Varying an antibody against the UPF0250 protein CKO42_01695

The target is the UPF0250 protein CKO42_01695 from Gammaproteobacteria: MTDTSSNQDETLLRFPCRFPIKAMGRTEAGIEAILIEIIERHAPDTSKDELRSRPSRNGNWISVTVEIEAHSKGQLDAIYRELSEHAQITCAF

The starting antibody Fv, numbered sequentially along each chain, is: VH: QVQLQESGAGLVKPSETLSLTCGVAGGSLSNAILSWIRQPPGKGLEWIGEINRLRDTAYNPSLKSRVTISVDTSKSQFSLKLSSVTAADTAVYYCARLGLFPPPGELREYWGQGTLVTVSS VL: DIQMTQSPSILSASVGDRVTITCRASQSGMNLVAWYQQKPGKAPTLVIYDTSRLASGVPSRFSGTESGTEFTLTISSLQPDDFATYYCQQWDFEPGTFGQGTKLEIK

Backbone model:
């Protein structure tokens, strides 16, 4: 039986690697603070965070990006799981 | 695997309300962006609107106040209503679900097969 | 609203060609651009998201890049399966607008 992971071989990461995490939500929802807190728990050693915020032209939404040094798929999965637990974050990639 | 299927009347009279439902199987409606898109025969894609996990809606300004998108979590469905239709609203209507918070390399957007709605007397 | 203007409207090419399709945003600050492939009678499928990331299952001959307000989809060596209509869409601002489409035809 073929492992289903083979369908994703083109996008598999080699660890360690530089990985940008992007989260979005309403401007006043504290997205930056949420992302920083999660990163400090799961990636304390990976990077000097140069957090980049980009508001929408309407000002209602903000996109926040932080680049980390990712060490495993499990680490990334934990970060995205925690992001999903915050209703203020409307999406993350 | 997530599957989406549009359902509703395929023929709607002018001035009436177009009403469609998208059933979602194999995935939850939480942690997703749920969208409606249409395509007039032989033409390009037109985004109708979406609803996010906070239940905030966004609609195409060209459709303005004629559009309502809603979610019924208990039935695993989301719906489109487009009021006061004209022949210009004849199109294939698609529903789509973008899963949020995907692990790296696993992002997918699922679309229904589409349903033609014809506006005619 | 953000306008996404695609060019060309129709592109004729042969198997093995390198092809590029361009989508210009009406303002700066875009970086969540998506590309879709649609074959006749079928729903669109996501090819590229976040400007340059491949969606699950998409072959590596597809790539996305940006320069200023211009976003480019490139197919490095065209295969028979790639003849289709391509749409860009921006996800940065509400409403998430599509480009008009580029039909990629066999020459």
């Amino acid at each position: 039986m073929t492992d289903t992971s083979s369908n994703q071989d083109e996008t598999l990461l080699r660890f360690p690697c530089r990985f940008p995490i992007k989260a979005m939500g309403r401007t006043e929802a504290g997205i930056e603070a949420i992302l920083i807190e999660i990163i400090e728990r799961h990636a304390p050693d990976t990077s000097k965070d140069e957090l980049r915020s980009r508001p929408s032209r309407n000002g209602n939404w903000i996109s926040v990006t932080v680049e980390i040094e990712a060490h495993s798929k499990g680490q990334l999965d934990a970060i995205y799981r925690e992001l999903s637990e915050h209703a203020q974050i409307t999406c993350a990639f | 695997q997530v599957q989406l299927q549009e359902s509703g009347a395929g023929l709607v009279k002018p001035s009436e309300t177009l009403s469609l439902t998208c059933g979602v199987a194999g995935g939850s409606l939480s942690n997703a962006i749920l969208s409606w898109i249409r395509q007039p025969p032989g033409k390009g894609l037109e985004w109708i609107g979406e609803i996010n996990r906070l239940r905030d809606t966004a609609y195409n300004p060209s459709l303005k106040s004629r559009v309502t998108i809603s979610v019924d979590t208990s039935k695993s469905q989301f719906s489109l209503k487009l009021s006061s239709v004209t022949a210009a609203d004849t199109a294939v209507y698609y529903c789509a679900r973008l899963g949020l918070f995907p692990p790296p390399g696993e992002l997918r957007e699922y679309w229904g097969q589409g349903t033609l709605v014809t506006v005619s007397s | 609203d953000i306008q996404m203007t695609q060019s060309p409207s129709i592109l004729s090419a042969s198997v093995g060609d390198r092809v590029t399709i361009t989508c210009r945003a009406s303002q700066s600050g875009m970086n969540l651009v998506a590309w879709y492939q649609q074959k006749p009678g079928k729903a669109p499928t996501l090819v590229i998201y976040d400007t340059s990331r491949l969606a699950s299952g998409v072959p590596s001959r597809f790539s996305g890049t940006e320069s200023g307000t211009e976003f480019t989809l490139t197919i490095s060596s065209l295969q028979p399966d790639d003849f289709a209509t391509y749409y860009c869409q921006q996800w940065d601002f509400e409403p998430g607008t599509f480009g008009q489409g580029t039909k990629l035809e066999i020459k």

Every structure and binding effect here is computed rather than measured.

Which way does predicted affinity move with isoleucine in place of heavy-chain Asn52, which grazes target Trp61 and Thr90, and aspartate in place of light-chain Glu94, which grazes target Asn58? Sharply upward, and this variant becomes the incumbent, the design to beat. Ile52 only brushes target Thr90, while Asp94 rests against target Arg57 and Asn58. Heavy-chain Asp56 also gains contact with target Trp61. The shorter acid may fit this target loop better, but neither replacement can be credited alone.

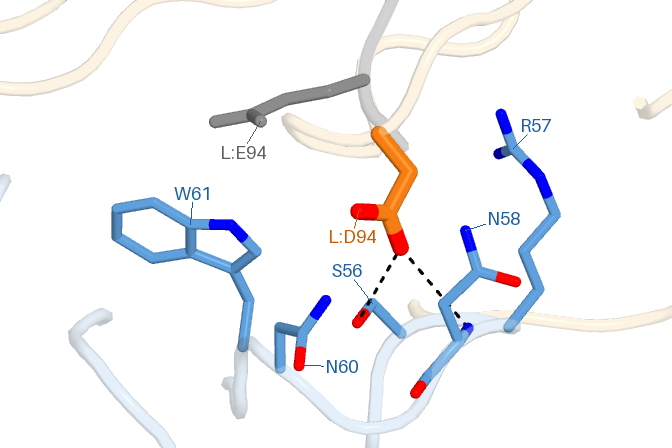
Aspartate (orange) in place of light-chain Glu94 (gray), with target Ser56, Arg57, Asn58, Asn60 and Trp61 (blue). In every panel, a dashed line is a polar contact in that particular model; a bond that most other predictions lack is treated as absent in the text.

What is the effect of proline in place of heavy-chain Gly99, which has no lasting target contact? Predicted affinity decreases. Proline finds no partner either, the binder shifts, and heavy-chain Asp56 loses its salt bridge to target Arg26. The rigid ring may deny CDR-H3 a backbone shape that glycine allows.

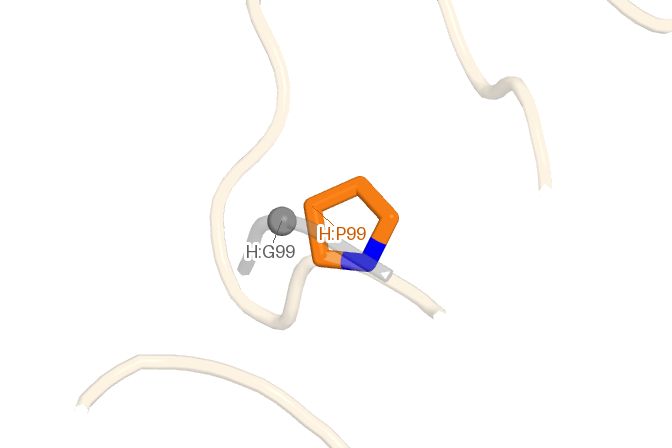
Proline in place of heavy-chain Gly99, with no target residue near enough to draw.

Does tryptophan in place of light-chain Phe93, which lies against target Met24 and Trp61, make a stronger binder? No, it is predicted to equal the incumbent. Tryptophan keeps both contacts and reaches target Thr90 and Cys91, so covering more surface here apparently adds little.

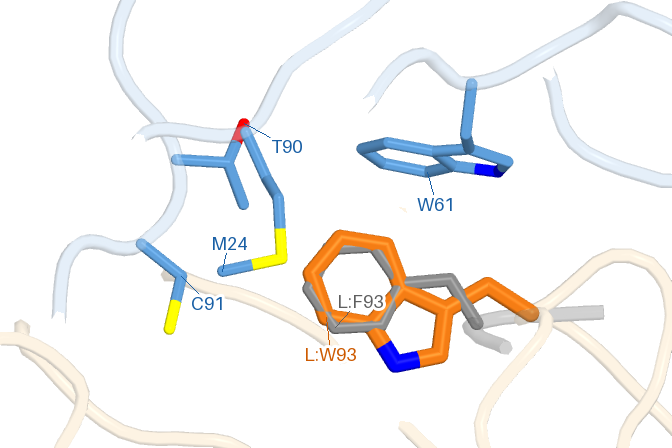
Tryptophan in place of light-chain Phe93, with target Met24, Trp61, Thr90 and Cys91.

Light-chain Met30 nestles among target Pro55, Ser56, Trp61, Ile62 and Ser63, sharing a backbone hydrogen bond with Pro55. Should isoleucine in place of Met30 bind worse? Yes, far worse in the prediction. Isoleucine merely grazes target Arg54, the binder shifts, and the salt bridge to target Arg26 disappears. A side chain branched near the backbone probably cannot settle where flexible methionine does.

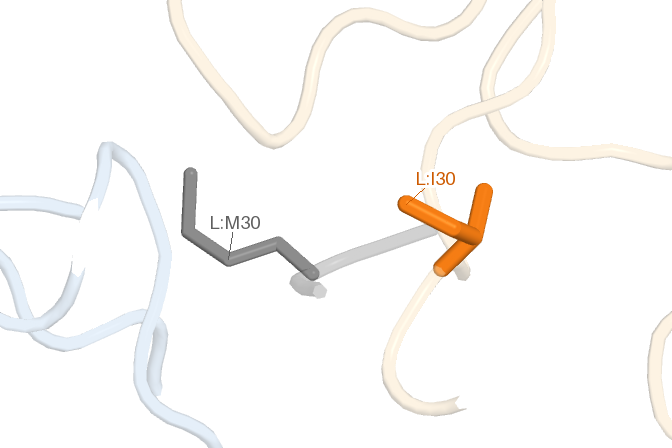
Isoleucine in place of light-chain Met30, with the old binder overlaid on the new pose and no target residue near enough to draw.

In which direction, if any, does binding change with glutamate in place of light-chain Pro95, which just brushes target Arg57? Upward: predicted binding improves, and this variant becomes the incumbent. Glu95 forms a salt bridge with that arginine, the likely source of the gain, although heavy-chain Arg53 and Arg55 each lose a hydrogen bond to the target backbone.

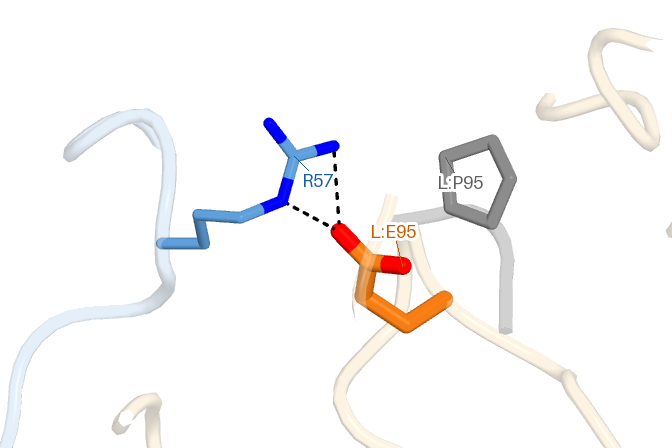
Glutamate in place of light-chain Pro95, with target Arg57.

Is binding up, down or flat with leucine in place of heavy-chain Glu106, which skims target Lys73? Flat, as modelled. Leucine leans on target Glu10 instead, apparently trading one minor contact for another.

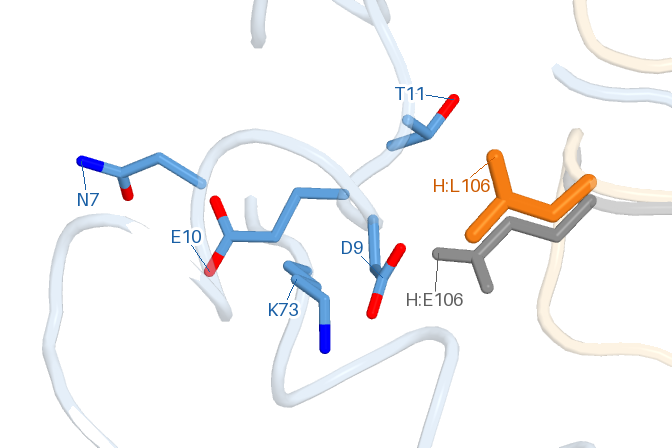
Leucine in place of heavy-chain Glu106, with target Asp9, Glu10, Thr11 and Lys73.

Light-chain Met30 sits against target Pro55, Trp61 and their neighbors, while light-chain Phe93 now touches target Met24, Trp61 and Thr90. Where does affinity go with phenylalanine in place of Met30 and leucine in place of Phe93? Downward, by prediction. Phe30 keeps methionine's partners and adds target Met24 and Arg54, but its backbone hydrogen bond moves from Pro55 to Arg54. Leu93 retains only Trp61. Either the altered hydrogen bond or leucine's reduced packing could be responsible.

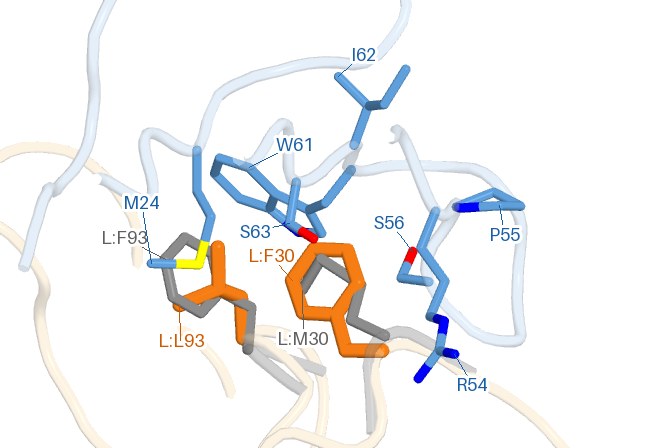
Phenylalanine in place of light-chain Met30 and leucine in place of light-chain Phe93, with target Met24, Arg54, Pro55 and Trp61.

How does tryptophan in place of light-chain Asp94, now resting on target Trp61, affect affinity? Computed affinity decreases. Tryptophan touches the same residue, while light-chain Leu32 loses target Met24 and light-chain Phe93 loses target Thr90. Its bulk may disturb nearby packing, and an acid may better suit the neighborhood of target Arg26.

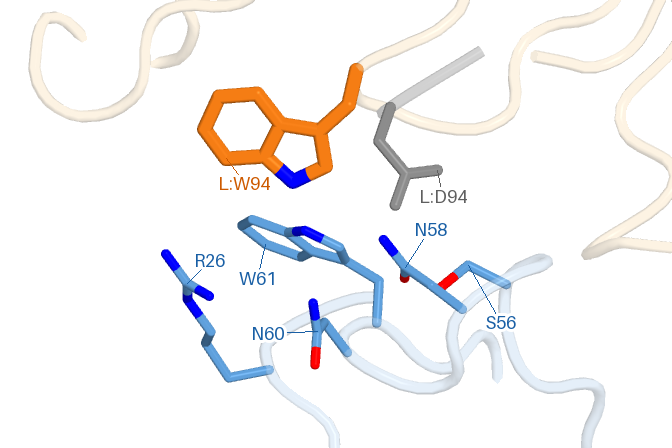
Tryptophan in place of light-chain Asp94, with target Arg26, Ser56, Asn58 and Trp61.

Heavy-chain Leu107 contacts the target's own Phe93, and light-chain Phe93 contacts target Met24, Trp61 and Thr90. Is a variant with glycine in place of both binder residues stronger than the incumbent? No, it is predicted to be weaker. Gly107 has no stable contact, Gly93 makes a backbone hydrogen bond to target Trp61, and the binder shifts. Target Phe93 also loses heavy-chain Pro102 and light-chain Asp50. Lost hydrophobic packing is a plausible cause, though this variant cannot separate the replacements.

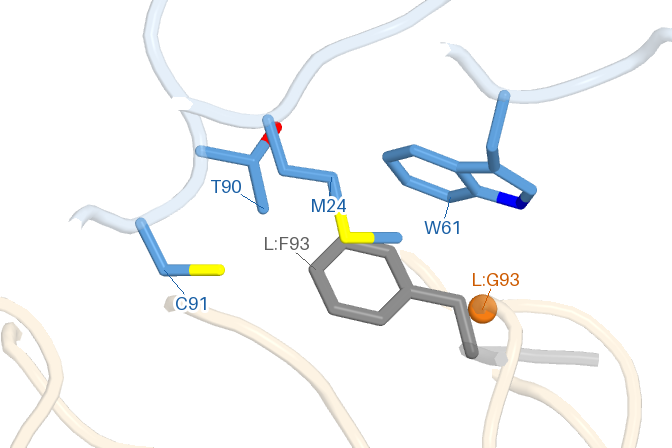
Glycine in place of light-chain Phe93, with target Met24, Trp61, Thr90 and Cys91.

Heavy-chain Arg53 hydrogen-bonds to the backbone of target Ile89 and touches Thr90, while heavy-chain Gly105 grazes target Phe19. Should glutamine in place of Arg53, with asparagine in place of Gly105, bind worse? No, it is expected to bind about as well. Gln53 only skims Thr90, while Asn105 settles against target Leu13 and Phe19. A loss and a gain may cancel, or both may be small.

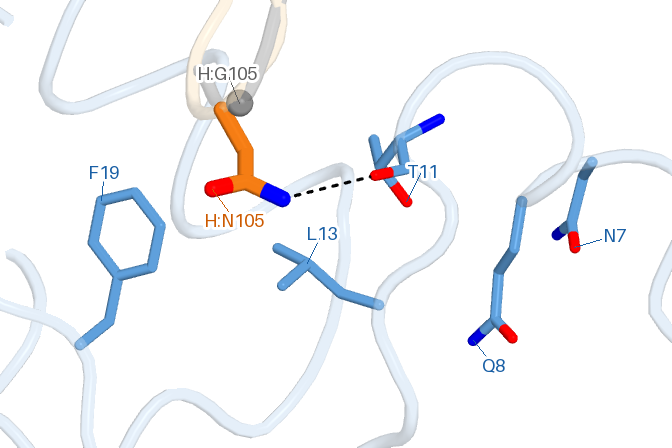
Asparagine in place of heavy-chain Gly105, with target Thr11, Leu13 and Phe19.

Which way, if any, does binding change with tryptophan in place of light-chain Tyr49, a framework residue lying against target Phe93? Downward: modelled binding deteriorates. Tryptophan keeps the contact, but neighboring light-chain Asp50 loses its own with that residue, and other contacts come and go. The larger ring may crowd this spot, though the contacts offer no clear explanation.

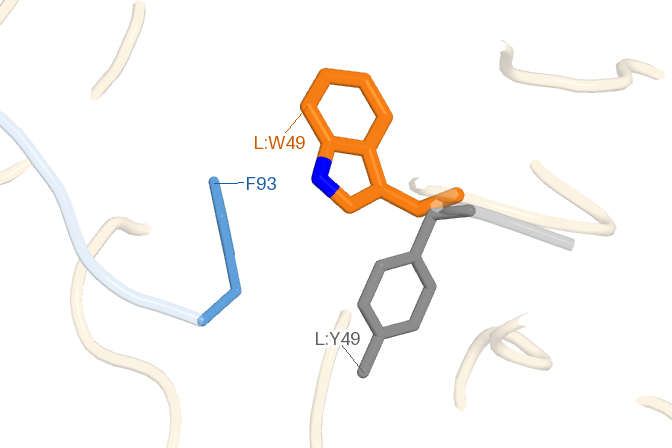
Tryptophan in place of light-chain Tyr49, with target Phe93.

Is binding up, down or flat with valine in place of light-chain Phe93, the partner of target Met24, Trp61 and Thr90? The prediction is flat. Valine holds Met24 and Trp61 and gives up Thr90, suggesting that an aromatic ring is dispensable here.

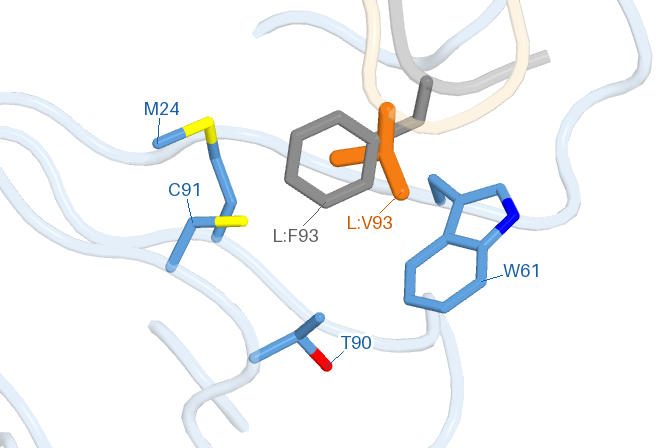
Valine in place of light-chain Phe93, with target Met24, Trp61, Thr90 and Cys91.

Where does affinity move with leucine in place of heavy-chain Glu106, which skims target Lys73, and glycine in place of light-chain Phe93, which covers target Met24, Trp61 and Thr90? Nowhere; predicted affinity stays about level. The binder shifts, Leu106 meets target Asp9 and Glu10, and the Gly93 backbone hydrogen-bonds to target Trp61. Since Leu106 alone is neutral, this glycine seems to cost little. That points to the loss of heavy-chain Leu107 as the likelier problem in the double-glycine variant.

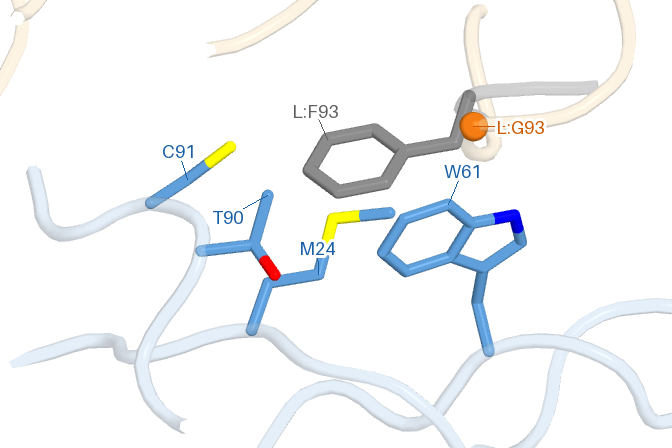
Glycine in place of light-chain Phe93, shown with target Met24, Trp61, Thr90 and Cys91.

What does leucine in place of heavy-chain Pro102, which presses on target Phe93, do to affinity? Predicted affinity decreases. Leucine only brushes target Tyr80, Ala92 and Phe93, and heavy-chain Pro104 loses Leu76 and Tyr80 on the target helix. Pro102 probably holds CDR-H3 in a shape that serves its neighbors too.

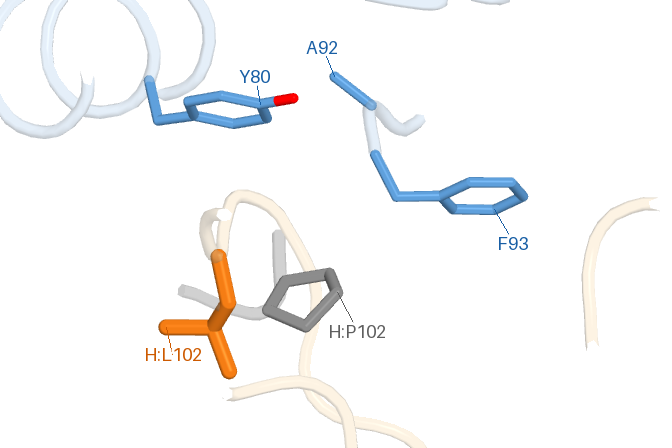
Leucine in place of heavy-chain Pro102, with target Tyr80, Ala92 and Phe93.

In which direction does binding go with tyrosine in place of light-chain Ala55, which has no lasting target contact, and aspartate in place of light-chain Glu95, which pairs with target Arg57? Downward, as computed. Neither new residue keeps a stable contact, and the salt bridge is gone. Aspartate may be too short to reach the arginine, though the tyrosine could also contribute.

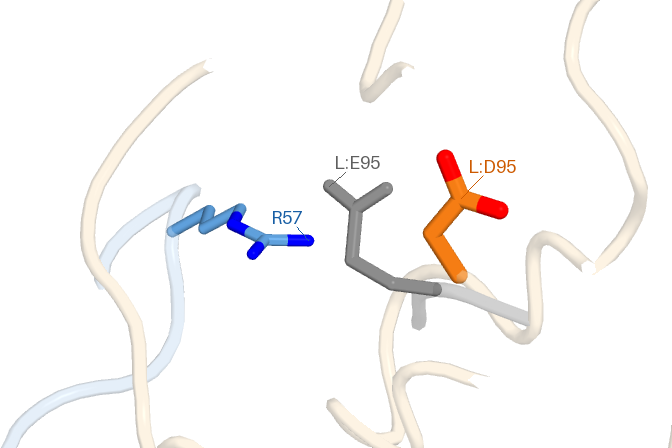
Aspartate in place of light-chain Glu95, with target Arg57.

The best design carries isoleucine in place of heavy-chain Asn52, aspartate in place of light-chain Glu94 and glutamate in place of light-chain Pro95. It is predicted to bind far better than the starting antibody, and its modelled interface is confident. Its sequence is: VH: QVQLQESGAGLVKPSETLSLTCGVAGGSLSNAILSWIRQPPGKGLEWIGEIIRLRDTAYNPSLKSRVTISVDTSKSQFSLKLSSVTAADTAVYYCARLGLFPPPGELREYWGQGTLVTVSS VL: DIQMTQSPSILSASVGDRVTITCRASQSGMNLVAWYQQKPGKAPTLVIYDTSRLASGVPSRFSGTESGTEFTLTISSLQPDDFATYYCQQWDFDEGTFGQGTKLEIK

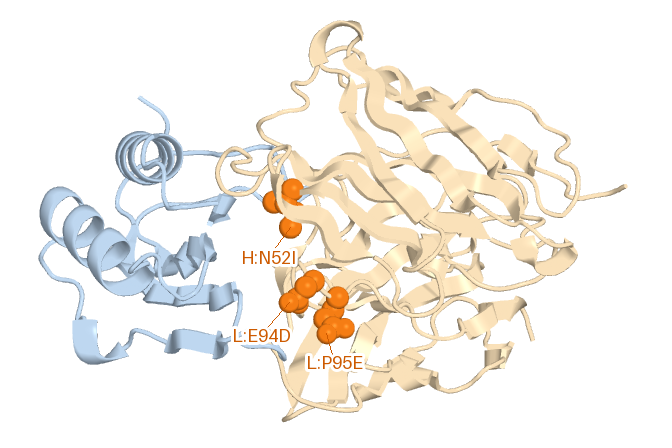
The whole final complex, with the target pale blue, the binder pale orange and side chains that differ from the start as orange spheres.

Against this target, the predictions favor a hydrophobic CDR-H3 with its shape preserved. Heavy-chain Leu100 and Phe101 cover the target strand from Thr90 to Ala92, heavy-chain Pro102 and Leu107 meet target Phe93, and heavy-chain Pro104 lies on the helix. In the light chain they favor flexible, unbranched methionine at position 30, a glutamate at 95 long enough to reach target Arg57, and a small acid at 94, whose benefit over glutamate is seen only alongside heavy-chain Ile52. Other acids also meet the target's positive charges: heavy-chain Asp56 pairs with Arg26, light-chain Asp50 with Lys22 and light-chain Glu66 with Arg54.

Light-chain position 93 and heavy-chain position 106 appear tolerant, and extra contact there brings no predicted gain. The predictions argue most strongly against isoleucine at light-chain position 30, and also against tryptophan at light-chain 49 or 94, proline at heavy-chain 99 and leucine at heavy-chain 102.